A phenylalanine on one strand of diphthamide biosynthesis protein 3, lying among a histidine, a lysine and a leucine, marks the site where this antibody Fv sits. Every structure and binding effect described here is predicted by computation rather than measured.

The target, possibly one domain of the protein: MENIIDYDVYFDEEFISFYEEVRLSKFHFDKEKQIYKYLCPCGDFFQISLEELEEGENVAKCPSCSLIVLVITE

The starting antibody: VH: EVQLVESGGGLVKPGGSLRLSCAASGFSVEDHDMHWVRQAPGKGLEWVSSISQGAGTTYYADSVKGRFTISRDNSGNSLFLQMNSLRVEDTAVYYCARLYYEFDEDDEPIFSWNWGQGTLVTVSS VL: QSVLTQTPSASGTPGQRVTISCSGSRSNLGGDNVYWFQQFPGAAPQLLIYRASKRQSGVPARFSGSKSDTSASLAISGLRSEDEAHYYCAATDTITLRFVFGGGTKVTVL

Folding the sequences together gives this model.
């Protein structure tokens, strides 16, 4: 049983605050890596793979910071 | 090709209002992050406001929040800055700027900035 | 609240190396994409360096950039009289979501 002050347990249901909602057509597709990329304010890129999209994922994450974007398909 | 032309600067009294315009050509303003950056006489660059590509999310420096409003007109391909409740410390040259990025053959990002010539705003009694 | 700090001035004679520093915090300089702008008197700024170390097309190789998690540097080797200008570092702060400039460094060629 985890300690009541263990914040990992308390975030099982989240309020999600996206930096931006972005149509997939605005992403750059890296054919070699099969990854969609969109500019992050930190100077890196929000990323979501083609595999993740096919599995129903709609959140692109920045590998260098905590910002996220909602990916709008069609 | 890419051009940004600011206009609407001038002399205004404290408490007054001005609306700056930035006419863009060579690209669509809705497809790029757009910025207003100002420079007071003899001073450094200060970021004022941005509007994001696509959805048009707006951001403001604390010094102007609540007084300035950034907007764009996609059909007229223009960026605007509505400046209300002007203060003497808002005196500056105001630049319109575009952030552009693309990827090279190795998927390395290339960034570019395009700047207008600036328009002078003077706030004085 | 993060502010990018630059020394106000630097100088050198033609042919010397000049280094300009930019200090900040992890939230603004910890990311990959730090810019350096050059500004001549009476003109708009121009991009020199992006992603801390990449030269914009047309920028001479004597300009180079580097960074750590809380600082960035611009070096000008083989200083020339046309390098006399103001230089600004810039980045986006990922906590406040504000774009920030350093205070600027005036480079004087003696």
């Amino acid at each position: 049983m985890e300690n009541i002050i263990d914040y990992d347990v308390y975030f099982d249901e989240e309020f999600i605050s996206f930096y931006e909602e972005v149509r997939l057509s605005k992403f750059h597709f890296d054919k070699e890596k099969q990854i969609y990329k969109y500019l992050c304010p930190c100077g890196d890129f929000f990323q979501i793979s083609l595999e993740e999209l096919e599995e129903g994922e709609n959140v692109a994450k920045c590998p260098s910071c905590s910002l996220i974007v909602l990916v709008i398909t069609e | 090709e890419v051009q940004l032309v600011e206009s609407g600067g001038g002399l205004v009294k404290p408490g007054g209002s001005l609306r700056l315009s930035c006419a863009a050509s060579g690209f669509s303003v809705e497809d790029h992050d757009m910025h207003w950056v100002r420079q007071a006489p003899g001073k450094g660059l200060e970021w004022v406001s941005s509007i994001s590509q696509g959805a048009g999310t707006t951001y403001y420096a604390d010094s102007v929040k609540g007084r300035f409003t950034i907007s764009r007109d996609n059909s007229g391909n223009s960026l605007f800055l509505q400046m209300n409740s002007l203060r003497v410390e808002d005196t500056a040259v105001y630049y319109c700027a575009r952030l552009y990025y693309e990827f090279d053959e190795d998927d390395e990002p290339i960034f570019s900035w395009n700047w207008g010539q600036g328009t002078l705003v003077t706030v004085s009694s | 609240q993060s502010v990018l700090t630059q020394t106000p001035s630097a100088s050198g004679t033609p042919g010397q190396r000049v280094t300009i520093s930019c200090s900040g915090s992890r939230s603004n300089l910890g990311g990959d994409n730090v810019y350096w702008f050059q500004q001549f008197p009476g003109a708009a700024p121009q991009l020199l360096i992006y992603r801390a170390s990449k030269r914009q097309s047309g920028v001479p190789a004597r300009f180079s950039g580097s960074k750590s998690d809380t600082s960035a540097s611009l070096a000008i080797s083989g200083l020339r009289s046309e390098d006399e200008a103001h230089y600004y570092c810039a980045a986006t702060d990922t906590i406040t979501l504000r774009f920030v400039f350093g205070g600027g460094t005036k480079v004087t060629v003696l």

Numbering is sequential along each chain. Antibody residues are marked heavy or light, and all others are the target's. Each round is compared with the parent, the best design so far.

## Round 1: heavy F103L

Heavy Phe103, in CDR-H3, rests against His28, Lys37 and Phe45. Is predicted binding better after F103L, or not?

It's much worse. Leucine keeps His28 and Phe45 but misses Lys37, and heavy Tyr101 loses Phe45. The smaller side chain probably cannot cover what the flat ring does.

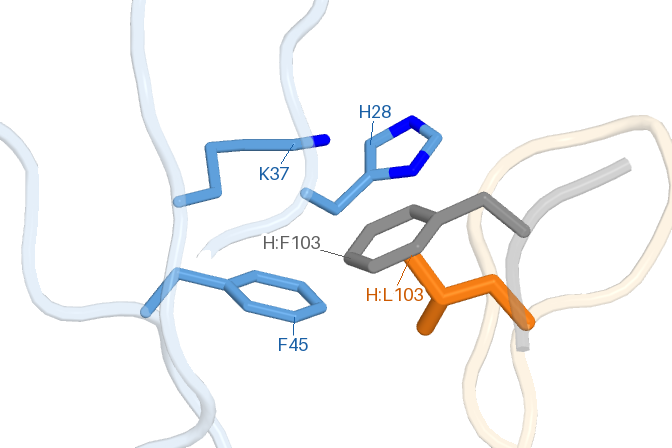
Heavy F103L beside His28, Lys37 and Phe45, with the old side chain gray, the new one orange and target residues blue. Here and below, any dashes link polar atoms that lie close in one sampled model; the discussion ignores those that don't recur across predictions.

## Round 2: heavy F103M

Is F103M, which replaces the same ring on His28, Lys37 and Phe45, predicted to be deleterious to binding?

Yes, deleterious. Methionine also misses Lys37, and heavy Tyr101 again leaves Phe45. Flexibility may let it fit better than leucine, though it offers no aromatic face.

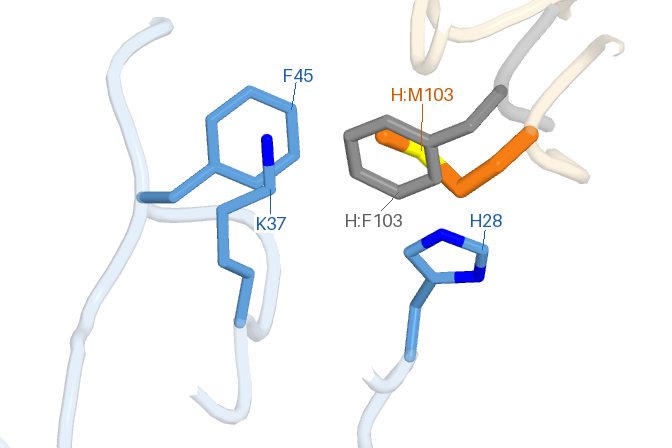
Heavy F103M with His28, Lys37 and Phe45.

## Round 3: heavy F103Q

With glutamine replacing the ring that touches those three residues, where does F103Q stand against the parent in predicted binding?

Far behind. Glutamine touches only Phe45, and heavy Tyr101 loses its hydrogen bond to the Leu39 backbone. A polar amide seems a poor substitute for broad nonpolar contact.

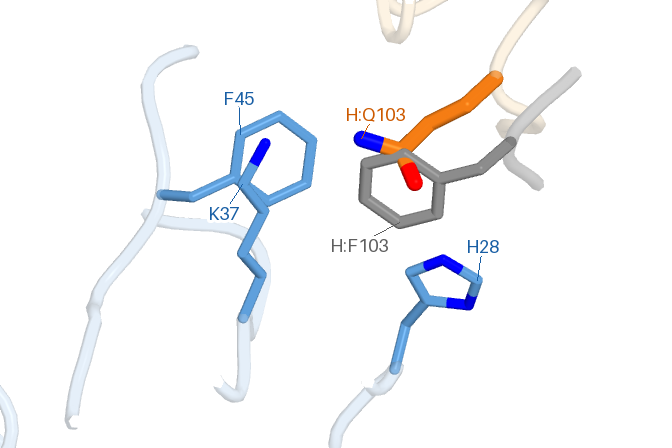
Heavy F103Q with His28, Lys37 and Phe45.

## Round 4: heavy D107M

Heavy Asp107, in CDR-H3, hydrogen-bonds to His28, touches Asp30 and lies near Glu32. Is modelled binding better after D107M?

Better, yes. Methionine gives up the hydrogen bond but still lies against Asp30. Ending the repulsion from two acidic neighbours probably outweighs the lost bond. This swap is carried forward.

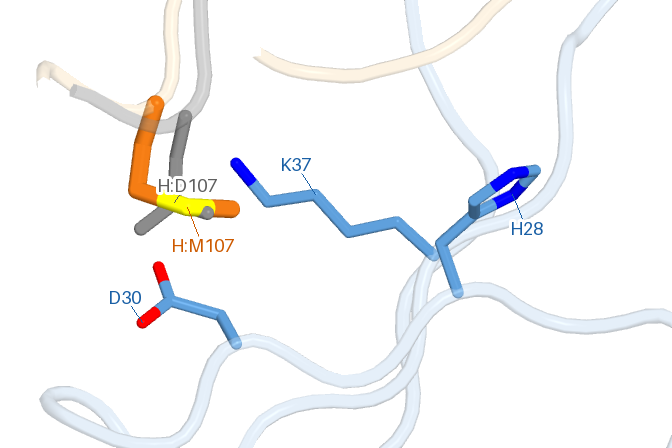
Heavy D107M with His28, Asp30 and Lys37.

## Round 5: heavy Q53L

Heavy Gln53, in CDR-H2, leans on Tyr38. Is Q53L expected to harm binding?

No, it is about neutral. Leucine touches both Tyr38 and Lys26, while Glu20 gains a hydrogen bond from heavy Thr57 and loses one from the heavy Gly54 backbone. These changes may cancel out, and the parent keeps glutamine.

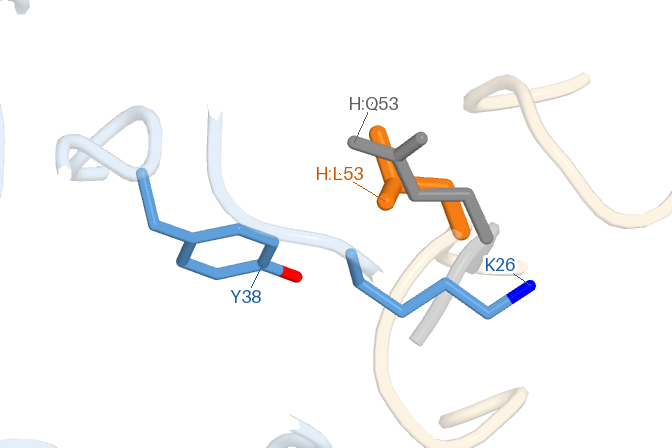
Heavy Q53L with Lys26 and Tyr38.

## Round 6: heavy D33F

Heavy Asp33, in CDR-H1, has no lasting contact with the target. Where does D33F place in predicted binding?

Behind the parent. The ring reaches Leu39, but the antibody shifts, breaking hydrogen bonds from heavy Glu30 to Lys26 and from heavy Ser52 and Gly54 to Glu20. The added bulk probably disturbs how these loops sit.

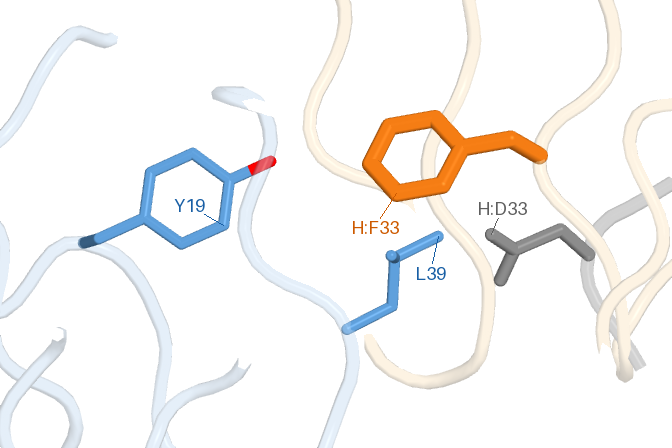
Heavy D33F with Tyr19 and Leu39.

## Round 7: light N33L

Light Asn33, in CDR-L1, hydrogen-bonds to the Pro41 backbone, makes a backbone-to-backbone bond with Cys42 and touches Gly43. Is computed binding better after N33L, or not?

Not better; about unchanged. Leucine settles against Leu39 and Gly43, but both hydrogen bonds go and heavy Phe111 loses Phe45. The trade looks even, and asparagine stays.

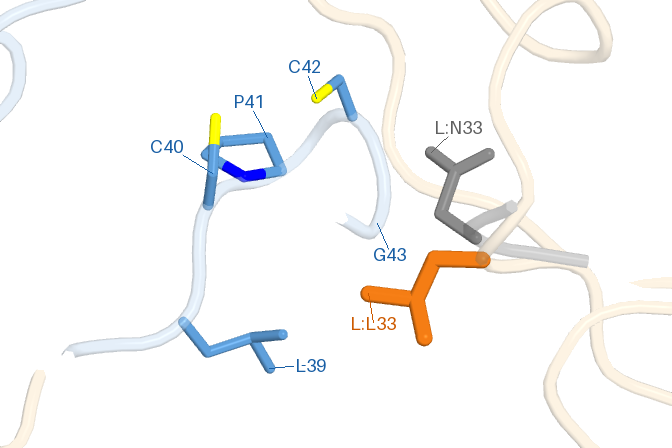
Light N33L with Leu39, Cys40, Pro41, Cys42 and Gly43.

## Round 8: heavy F103D

Is F103D, which puts an acid where the ring meets His28, Lys37 and Phe45, predicted to be deleterious?

Yes, severely. Aspartate forms a salt bridge with Lys37 but abandons His28 and Phe45, and heavy Tyr101 loses its bond to Leu39. One charge pair apparently cannot repay the lost packing.

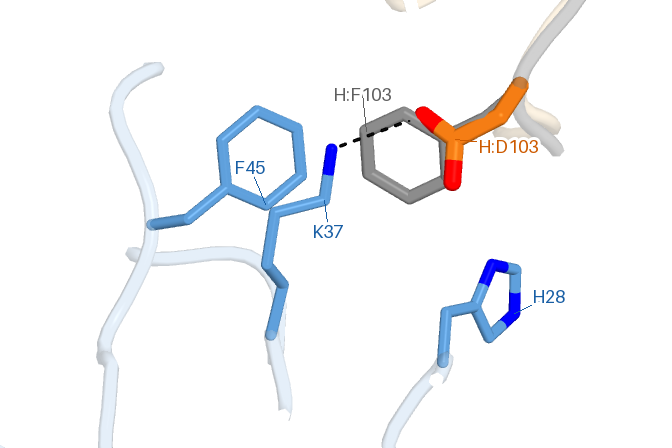
Heavy F103D with His28, Lys37 and Phe45.

## Round 9: light T92L

Light Thr92, in CDR-L3, sits against Pro41. Where does T92L stand in modelled binding?

Behind the parent. Leucine touches the same proline and nothing else changes among the contacts, so they do not explain the decline.

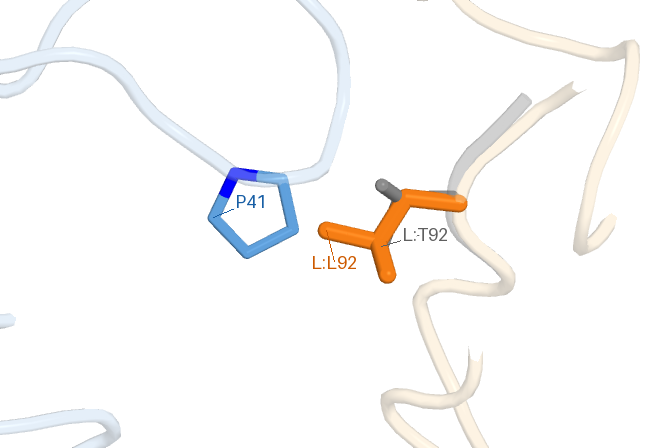
Light T92L with Pro41.

## Round 10: heavy A55R/light N33K

Heavy Ala55, in CDR-H2, touches Glu20 and bonds to it through its backbone, while light Asn33 engages Pro41, Cys42 and Gly43. Is predicted binding better after A55R/N33K?

No, it's far worse. The arginine only grazes Glu20, which also loses bonds from heavy Ser52 and Gly54. The lysine touches Gly43 and Asp44 without the asparagine's hydrogen bonds. Neither forms a salt bridge, and the lost bonds are a plausible cause, though neither swap can be singled out.

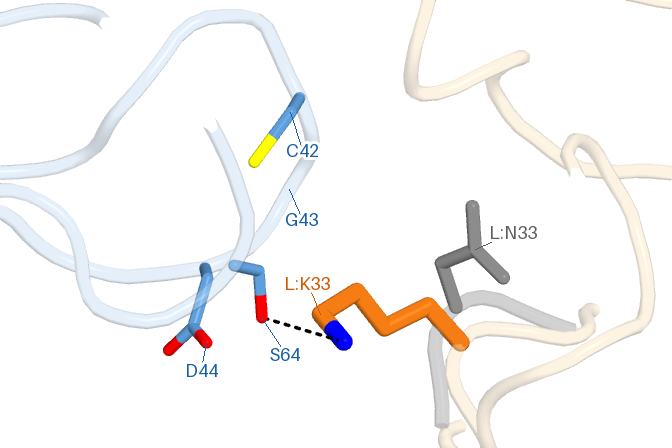
Light N33K with Cys42, Gly43, Asp44 and Ser64, the old antibody overlaid on the new pose.

## Round 11: heavy F103I

Is binding expected to suffer when F103I replaces the ring on His28, Lys37 and Phe45?

Yes, greatly. Isoleucine keeps His28 and Phe45 but misses Lys37, and backbone bonds from heavy Glu30 and Gly54 break. With all five replacements behind the parent, the ring's shape seems to matter beyond its hydrophobicity.

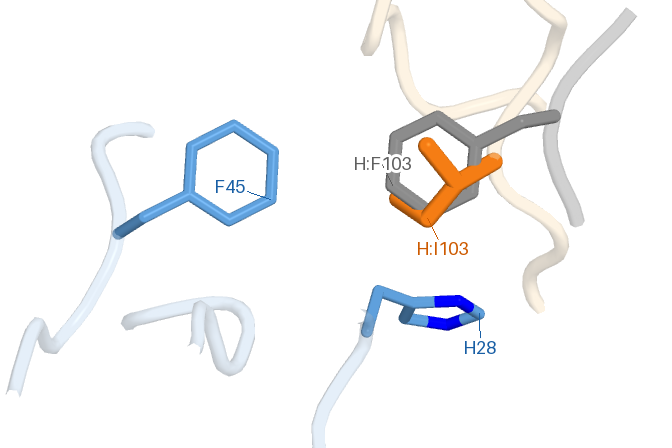
Heavy F103I with His28 and Phe45, the old antibody overlaid on the new pose.

## Round 12: heavy L99D/light L97F

Heavy Leu99, in CDR-H3, just brushes Leu39, and light Leu97, in CDR-L3, lies on Tyr19 and Pro41. Where does L99D/L97F stand in predicted binding?

Ahead of the parent. The aspartate makes no lasting target contact, while the phenylalanine keeps Tyr19 and Pro41 and adds Leu67. Light Asn33 loses its bond to Pro41. Fuller coverage of these hydrophobic loop residues may explain the gain, but the swaps are not tested separately. Both are carried forward.

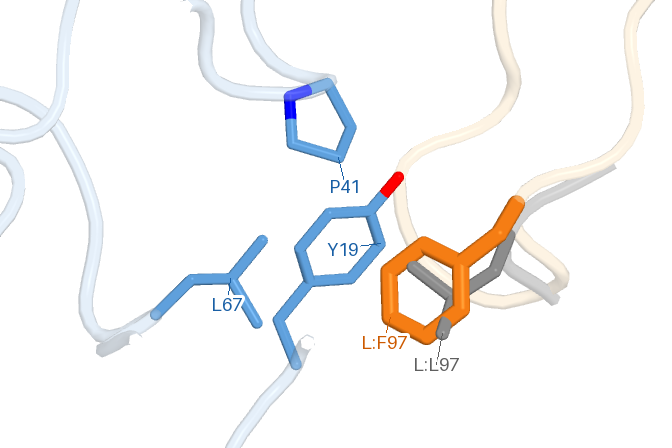
Light L97F with Tyr19, Pro41 and Leu67.

## Round 13: heavy G54Y

Heavy Gly54, in CDR-H2, hydrogen-bonds through its backbone to Glu20 and Tyr38. Is computed binding better after G54Y, or not?

It's worse. Tyrosine bonds to Arg23 and touches Lys26, but both of glycine's bonds go, as do backbone bonds from heavy Glu30 and Ala55. A large side chain probably keeps the loop from approaching closely.

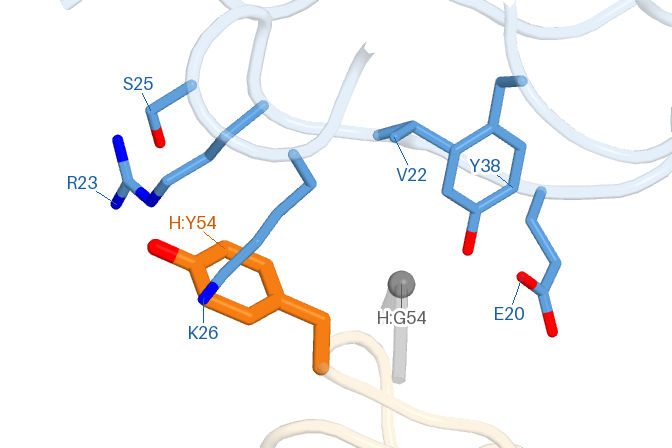
Heavy G54Y with Glu20, Val22, Arg23, Ser25, Lys26 and Tyr38.

## Round 14: light N33L

In the present parent, light Asn33 only skims Cys42 and Gly43. Is N33L predicted to be deleterious here?

No; it is advantageous. Leucine nestles against Leu39, Pro41 and Gly43, and light Asp32 is no longer close to the like-charged Asp44. Unlike in round 7, asparagine has no hydrogen bonds to give up, so the packing probably comes at little cost. This swap is carried forward.

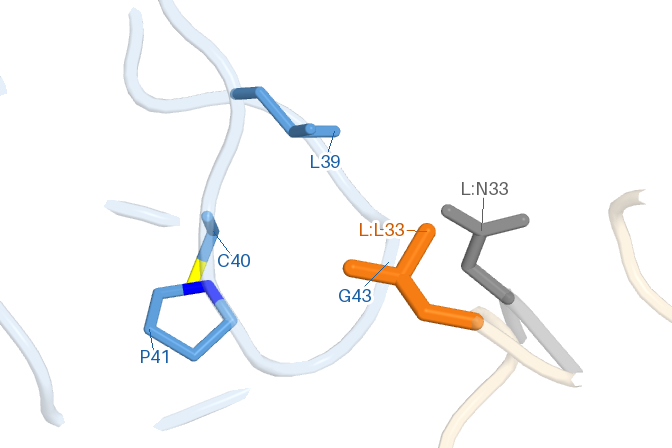
Light N33L with Leu39, Cys40, Pro41 and Gly43.

## Round 15: heavy G54Y

Heavy Gly54 now makes its backbone hydrogen bond to Tyr38. Where does G54Y stand against this parent in modelled binding?

Far behind. Tyrosine touches just Lys26. Glycine's bond disappears, along with backbone bonds from heavy Glu30 and Gln53 to Lys26 and from heavy Ala55 to Glu20. Crowding again seems likely.

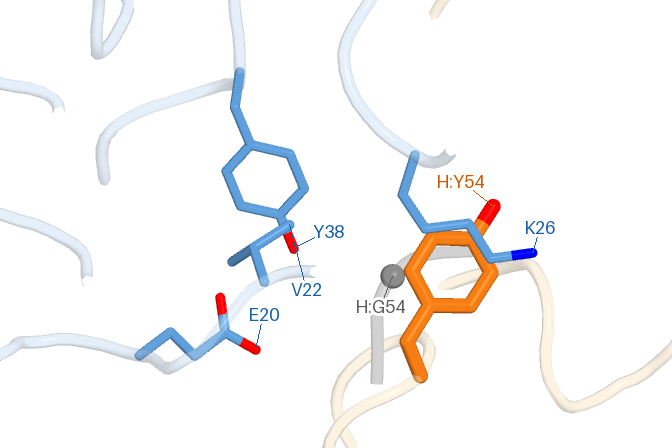
Heavy G54Y with Glu20, Val22, Lys26 and Tyr38.

## Round 16: heavy D33F

Heavy Asp33 still makes no lasting target contact. Is predicted binding better after D33F in this parent?

No, it's worse. The ring hardly reaches Tyr19, while heavy Gln53, Gly54 and Ala55 lose backbone bonds to the target. As in round 6, bulk here appears to unsettle CDR-H2.

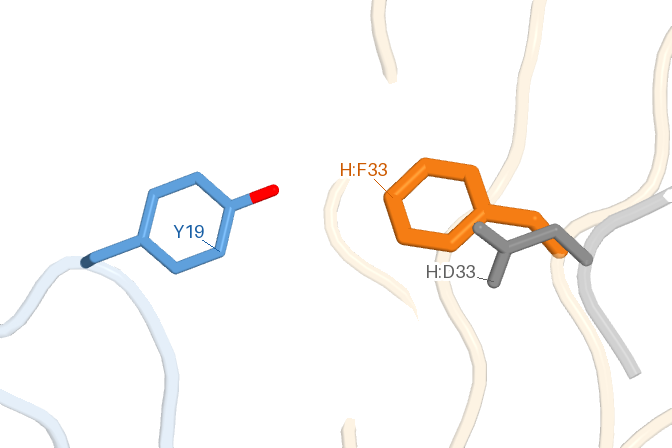
Heavy D33F with Tyr19.

## What the target asks of a binder

The best design comes from round 14 and carries heavy L99D/D107M and light N33L/L97F. It is predicted to bind far better than the start, with a confidently modelled interface.

Its sequence: VH: EVQLVESGGGLVKPGGSLRLSCAASGFSVEDHDMHWVRQAPGKGLEWVSSISQGAGTTYYADSVKGRFTISRDNSGNSLFLQMNSLRVEDTAVYYCARDYYEFDEDMEPIFSWNWGQGTLVTVSS VL: QSVLTQTPSASGTPGQRVTISCSGSRSNLGGDLVYWFQQFPGAAPQLLIYRASKRQSGVPARFSGSKSDTSASLAISGLRSEDEAHYYCAATDTITFRFVFGGGTKVTVL

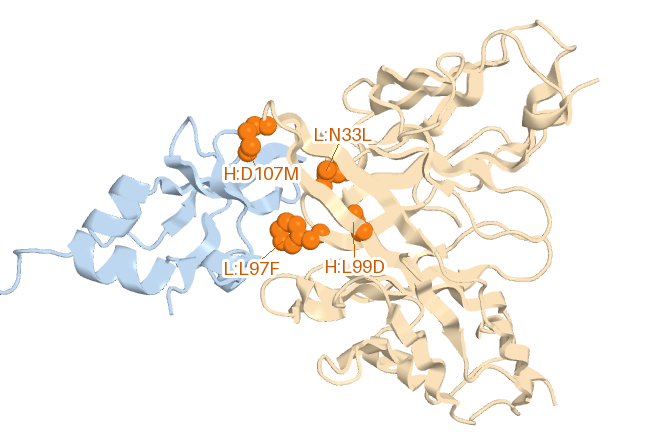
The whole final complex, with the target pale blue, the antibody pale orange and side chains that differ from the start as orange spheres.

The predictions favor an aromatic ring at heavy 103, spanning His28, Lys37 and Phe45, with heavy Tyr101, Pro109 and Phe111 covering Phe45 and Leu39 between them. Beside Asp30, they prefer uncharged methionine to an acid at heavy 107.

From the light chain they favor hydrophobic cover around Pro41. Leucine at light 33 helps once asparagine's hydrogen bonds are gone, and phenylalanine at light 97 reaches Tyr19 and Leu67, although its benefit is seen only together with heavy L99D. Light 92 does better as threonine than as leucine.

Around Glu20, Lys26 and Tyr38, they favor a close polar fit: heavy Asp31 pairs with Lys26, heavy Ser52 and Thr57 bond to Glu20, and heavy Gly54 lets the backbone come near. The swaps to avoid, on these predictions, are nonaromatic side chains at heavy 103, bulky rings at heavy 33 or 54, and the paired positive charges at heavy 55 and light 33. A new contact tends not to pay when several existing hydrogen bonds are lost with it.